Researcher: The target is a HigA2-like helix-turn-helix domain-containing protein from Gammaproteobacteria.

Target sequence: MTLKMQAFANVWDVLEPDPVIRANLKLRSALMLEITKWFEASGYTQKDAAAVLGTTQSRLNDVLKGKIDRCTIDRLVNMLETAGQHVSFSLAKAA

Starting nanobody: QVQLVESGGGMVQPGGSLRLSCAASGFTLSDYLSSWVRRAPGKGPEWVSTINQDGDTTNYADSVKGRFTISRDNAKNTLYLQMNSLKPEDTALYYCAAILLYYMRYHWGQGTQVTVSS

Modelled complex:
């Protein structure tokens, strides 16, 4: 018996019906993923990575465990910029 | 092998109750955001409820608030949906889903049918 892998383009399209909150969660998820990629490539322990990111080990652990309800865009951006990653974005008009 | 198996569906009269179960095997359910999603005939998927990895935050669609309760028993690796005051509008195939944001993966089962009819 095979577990079905459903092809939603983004999980938040299913899990969050409010389009404003959904857009925030999509951005938050993207930032959390970039921090996770950075950490996996870094070779740091979580303790040392947290210091490099300018955050606590507990807050980094929340990112790595995907605990999106405990993460804010402000903190995630600050982590990335502190580690030398530049965050930029562009706006598109919502339909 | 990784599996999610939903059960507990059936036919019930309006105002009745059902408890859905979702047993996970091959992975630890509490490592994921866990959700119930339903699909009524001729409609697309509708999110019902989510419980976070720690189990301390739950969220519900407006259409089910106050009537449905999501919970998880980590020792049994099982997600639950207690459905009270059921309405014909709740008739749907109910799926549980485990979401791992880190890998952008979605696991969900075959679903269990809930039919609310007099």

Modeller: Every structure and effect on binding here is a computed prediction, not a measurement.

Researcher: What happens with tyrosine in place of Asp54, in the nanobody's CDR2?

Modeller: The mutant is predicted to bind far more weakly. Asp54 forms salt bridges with the target's Lys67 and Arg70, which neutral tyrosine cannot do. That loss is the likely cause, though the mutant has no reliable placement on the target.

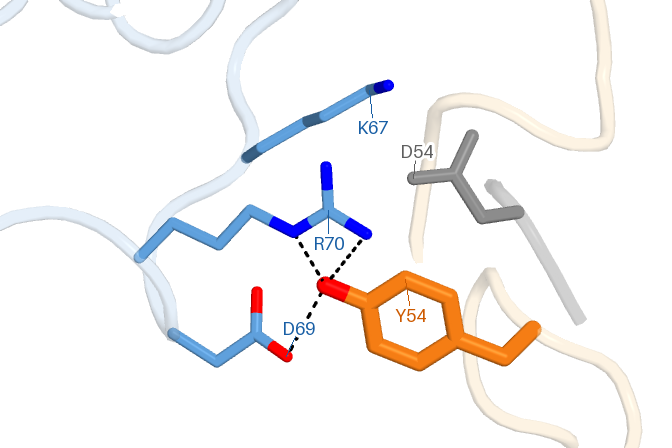
Tyrosine in place of Asp54, with the old side chain gray, the new one orange, and target residues Lys67, Asp69 and Arg70 blue. Here and below, any dashes link polar atoms that lie close in one sampled model; the text follows the consensus of the predictions, so the two can differ.

Researcher: And aspartate in place of Asn52 in CDR2, with valine in place of Tyr106 in CDR3?

Modeller: The modelled interface deteriorates. Asn52 hydrogen-bonds to the target's Asp69, and Tyr106 rests against its Val11. The mutant's position is uncertain, and neither mutation can be blamed alone.

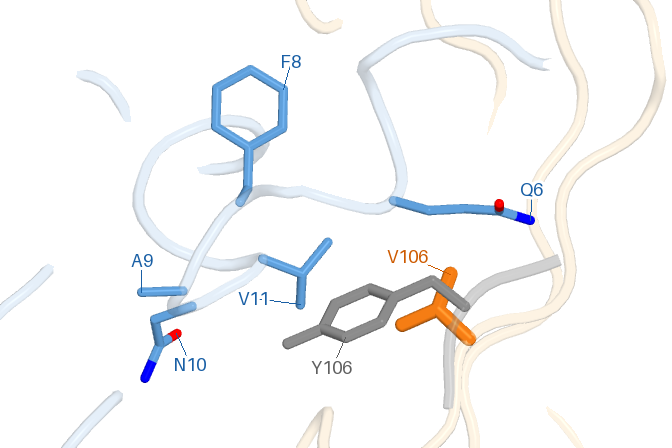
Valine in place of Tyr106, with target residues Phe8, Asn10 and Val11.

Researcher: What about only serine in place of Tyr106?

Modeller: Predicted binding is about the same. Serine makes no lasting contact, so the tyrosine's packing against target Val11 seems dispensable. The starting sequence remains the working design.

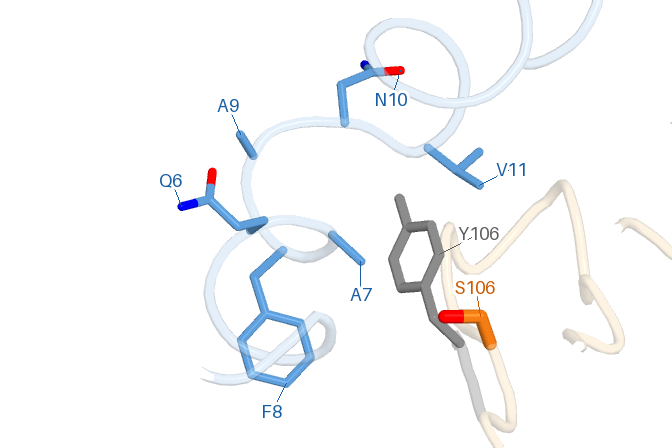
Serine in place of Tyr106, with the target stretch from Gln6 to Val11.

Researcher: How about threonine in place of Ile99 and asparagine in place of Tyr102, both in CDR3?

Modeller: This mutant is expected to be a stronger binder and becomes the working design. Thr99 keeps isoleucine's contact with target Val11 but loses Leu15. Asn102 trades packing against target Thr36 for hydrogen bonds to the backbone of Val63 and Leu64, a natural role for an amide. The framework's Trp108 also gains contact with target Val14. Either mutation could be responsible.

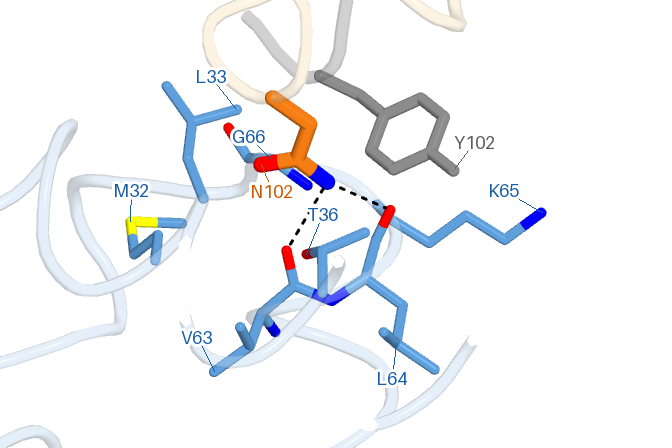
Asparagine in place of Tyr102, with target residues Thr36, Val63 and Leu64.

Researcher: From there, threonine in place of Leu33 in CDR1, with aspartate in place of Asn102?

Modeller: The modelled interface deteriorates sharply, leaving no trustworthy arrangement. The binder's Leu33 lies against target Trp12, and threonine offers less hydrophobic surface. Aspartate, unlike asparagine, cannot donate side-chain hydrogen bonds to the target's backbone. Both may matter.

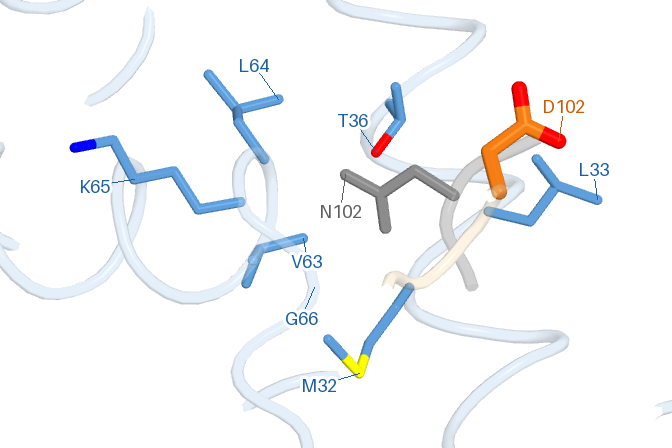
Aspartate in place of Asn102, with target residues Val63, Leu64 and Lys65.

Researcher: What does aspartate in place of Asn52 do by itself?

Modeller: It is predicted to bind much more weakly than the working design. Its contacts are uncertain, but it puts a negative charge where a neutral amide bonds to target Asp69, so repulsion is a plausible reason.

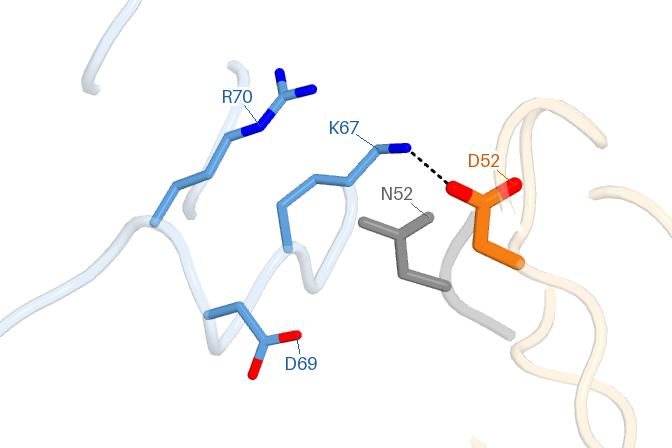
Aspartate in place of Asn52, with target residues Lys67, Asp69 and Arg70.

Researcher: And arginine in place of Tyr106?

Modeller: A far weaker binder is expected, with no dependable binding geometry. Since serine is tolerated in the starting design, the trouble is probably less the missing ring than a long, charged side chain beside the target's nonpolar Val11.

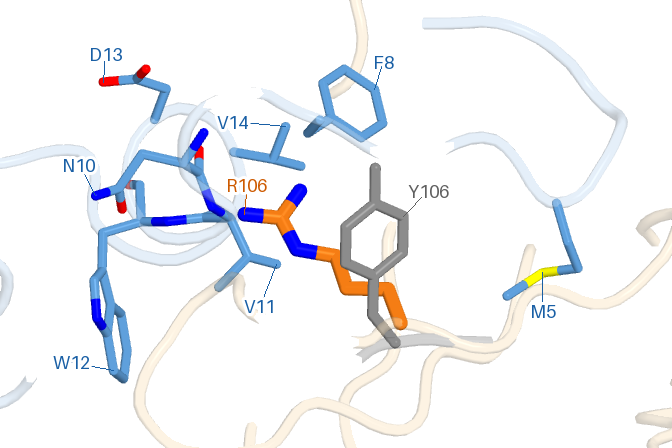
Arginine in place of Tyr106, overlaid on the earlier design's pose, with target residues Phe8, Val11 and Val14.

Researcher: What about tryptophan in place of the binder's Leu33?

Modeller: The modelled interface deteriorates greatly. Leucine sits against target Trp12, and a bulky double ring may not fit there, although the mutant cannot be placed well enough to show a clash.

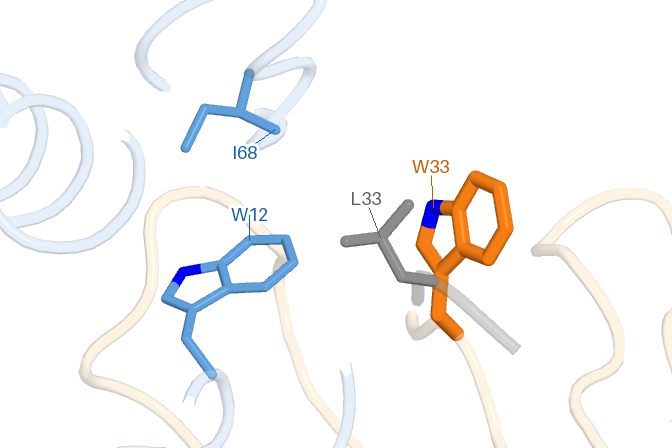
Tryptophan in place of the binder's Leu33, with target residues Trp12 and Ile68.

Researcher: And histidine in place of Thr57, in CDR2?

Modeller: That mutant is predicted to bind far more weakly. Thr57 only grazes target Asp69, and the histidine version has no settled placement, so the contacts do not explain the loss.

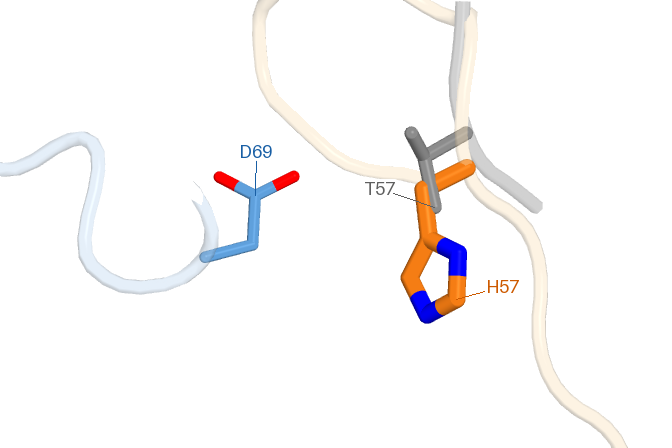
Histidine in place of Thr57, with target residue Asp69.

Researcher: What comes of methionine in place of Leu101 and tyrosine in place of Asn102, in CDR3?

Modeller: A much weaker binder is expected. Leu101 nestles against target Trp12 and Ile68, while Asn102 bonds to the target's backbone. The new contacts cannot be assigned. Flexible methionine may fit less snugly, or restoring tyrosine may cost those bonds, but the effects are not separated.

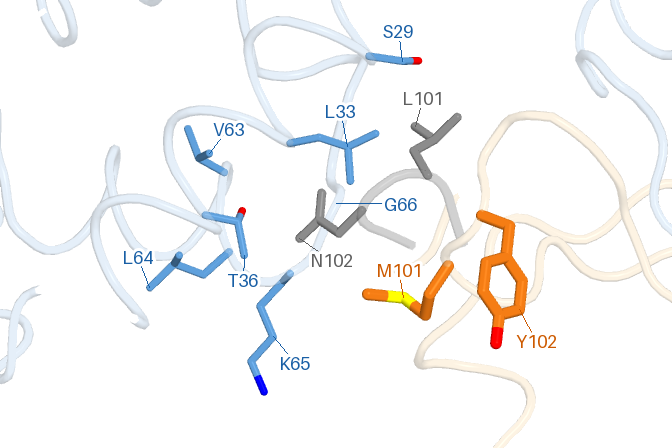
Methionine in place of Leu101 and tyrosine in place of Asn102, overlaid on the earlier design's pose, with target residues Thr36, Val63 and Leu64.

Researcher: And leucine in place of Tyr106?

Modeller: The modelled interface improves, making this the working design. Where tyrosine meets only target Val11, leucine also reaches Val14 and Leu15, suggesting that a branched hydrocarbon suits this hydrophobic helical surface. The nanobody shifts too: its Tyr103 gains contact with target Trp12 and Ser29 and a hydrogen bond to the Gly66 backbone, which may contribute.

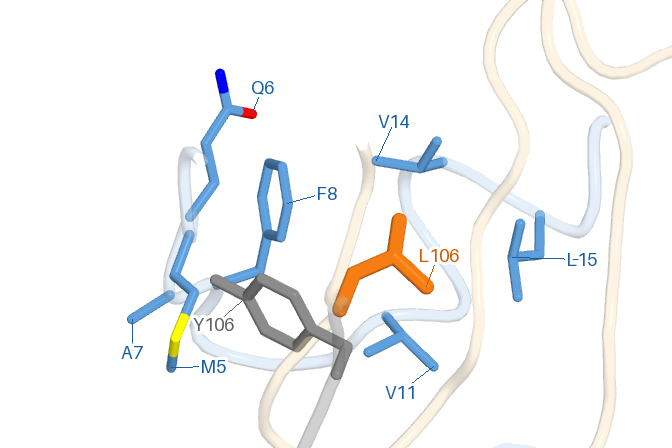
Leucine in place of Tyr106, with target residues Val11, Val14 and Leu15.

Researcher: How about proline in place of Asn102 and leucine in place of Met104, also in CDR3?

Modeller: The mutant is predicted to bind more tightly, and both mutations join the working design. After the shift, Asn102 merely brushes the target's Leu33, whereas proline packs against that residue and Met32. Met104 skims target Phe8, Ala9 and Val11, whereas leucine settles against Val11 and Trp12.

The binder's Leu101 also picks up target Trp12, Gly66 and Ile68, while Tyr103 gives up its newly gained contacts. Closer hydrophobic packing across the loop is a reasonable explanation, though the credit belongs to the pair.

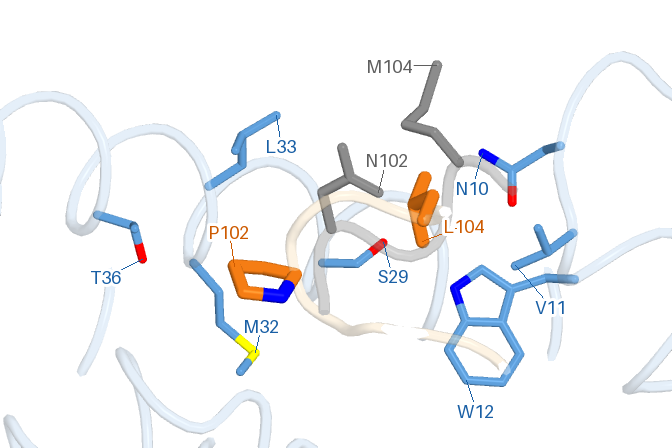
Proline in place of Asn102 and leucine in place of Met104, with target residues Val11, Trp12, Met32 and Leu33.

Researcher: What about threonine in place of Tyr103 with aspartate in place of Leu106?

Modeller: It is expected to be a weaker binder. Tyr103 now lies against target Leu33 and Thr36 and hydrogen-bonds to Glu40, but the shorter threonine hardly reaches that leucine. Asp106 keeps only a trace of Leu106's contact with target Val11. The binder's Thr99 and Trp108 also lose target Val11 and Val14, respectively. Shorter reach and charge beside a nonpolar patch could both contribute.

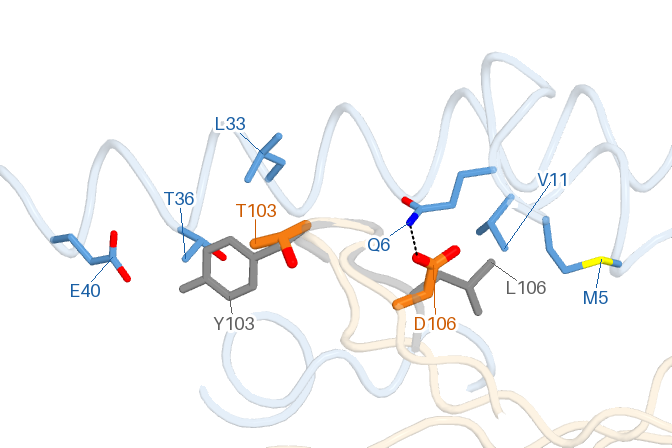
Threonine in place of Tyr103 and aspartate in place of Leu106, with target residues Val11, Leu33, Thr36 and Glu40.

Researcher: And threonine in place of Gln53 in CDR2, with tryptophan in place of Leu101?

Modeller: The modelled interface deteriorates severely, and the nanobody moves. Gln53 bonds to the target's Gly66 backbone and touches Lys67, while threonine bonds to Asp69 instead. Trp101 leaves target Trp12 and Ile68 for Met32, Leu33 and Lys65, with hydrogen bonds to Thr36 and the Leu64 backbone. Despite these and other new contacts, the binder's Asp54 loses its salt bridges to target Lys67 and Arg70, which may outweigh the gains.

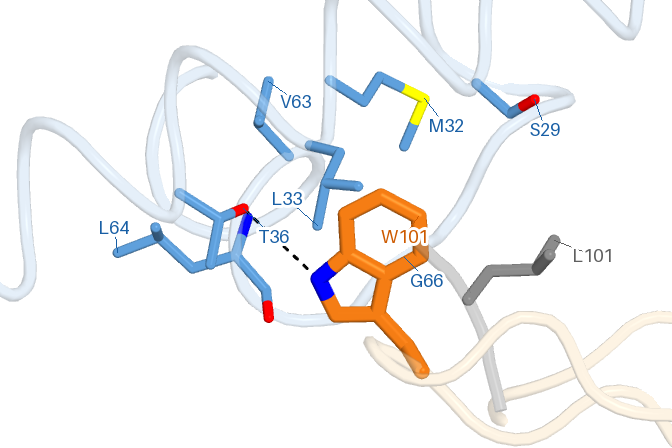
Tryptophan in place of Leu101, with target residues Met32, Leu33, Thr36 and Leu64.

Researcher: What does tyrosine in place of Pro102 do?

Modeller: The mutant is predicted to bind more weakly. Tyrosine keeps proline's contacts with target Met32 and Leu33, adds Thr36 and Gly66, and hydrogen-bonds to Thr36 and the Val63 backbone. Elsewhere the binder's Leu106 gains packing, but its Asp54, Thr99 and Leu101 stop packing against target Lys67, Val11 and Gly66, respectively. The larger ring may gain its contacts at their expense.

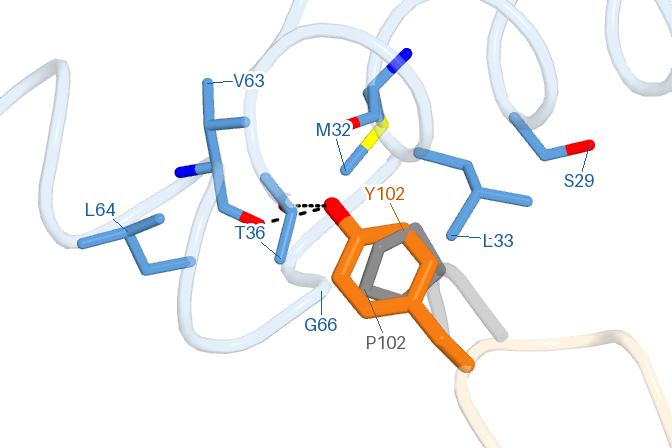
Tyrosine in place of Pro102, with target residues Met32, Leu33, Thr36 and Val63.

Researcher: And tyrosine in place of Asp54, with valine in place of Leu104?

Modeller: A far weaker binder is expected. Tyr54 touches target Lys67 and Arg70 and hydrogen-bonds to the arginine, but the salt bridges are gone. Val104 keeps target Val11 and loses Trp12. Added packing by the binder's Pro102 and Tyr103 does not compensate. The earlier mutant with Tyr54 alone points to the lost charge, though valine may add to the cost.

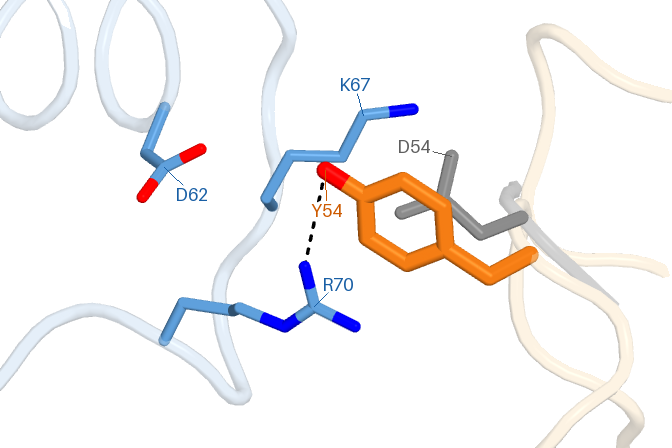
Tyrosine in place of Asp54, with target residues Asp62, Lys67 and Arg70.

Researcher: Which design comes out best overall?

Modeller: The working design with threonine in place of Ile99, proline in place of Tyr102, and leucine in place of both Met104 and Tyr106. It is predicted to bind far more tightly than the start, with a confidently modelled interface.

Final sequence: QVQLVESGGGMVQPGGSLRLSCAASGFTLSDYLSSWVRRAPGKGPEWVSTINQDGDTTNYADSVKGRFTISRDNAKNTLYLQMNSLKPEDTALYYCAATLLPYLRLHWGQGTQVTVSS

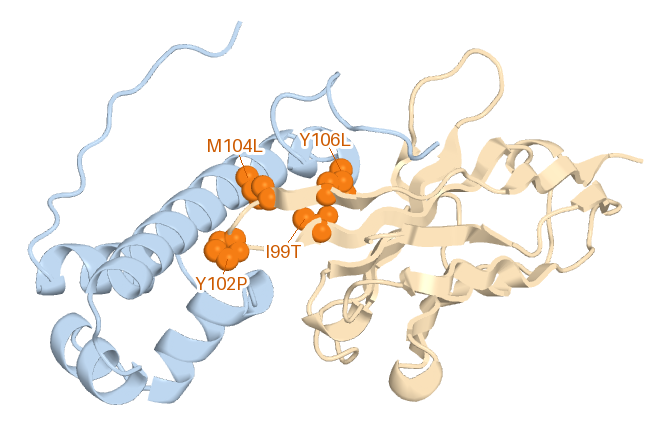
The whole final complex, with the target pale blue, the binder pale orange and the side chains that differ from the start as orange spheres.

Researcher: So what does this target want from a binder?

Modeller: In CDR2, the predictions favor matched polar chemistry: acidic Asp54 facing target Lys67 and Arg70, Asp56 also pairing with that arginine, and neutral Asn52 beside target Asp69.

Elsewhere they favor moderately sized nonpolar side chains. Binder leucines at 33, 101, 104 and 106 cover the target's Val11 and Trp12, supported by Thr99, while framework Val37, Pro45, Trp47 and Trp108 meet nearby hydrophobic residues. Compact Pro102 and the longer, hydrogen-bonding Tyr103 line the target helix from Met32 to Glu40.

They disfavor charge at binder position 106, aspartate at 52, tyrosine at 54, tryptophan at 33 and histidine at 57. They also caution against large rings at 101 or 102 in this loop, where added contacts come with the loss of existing ones.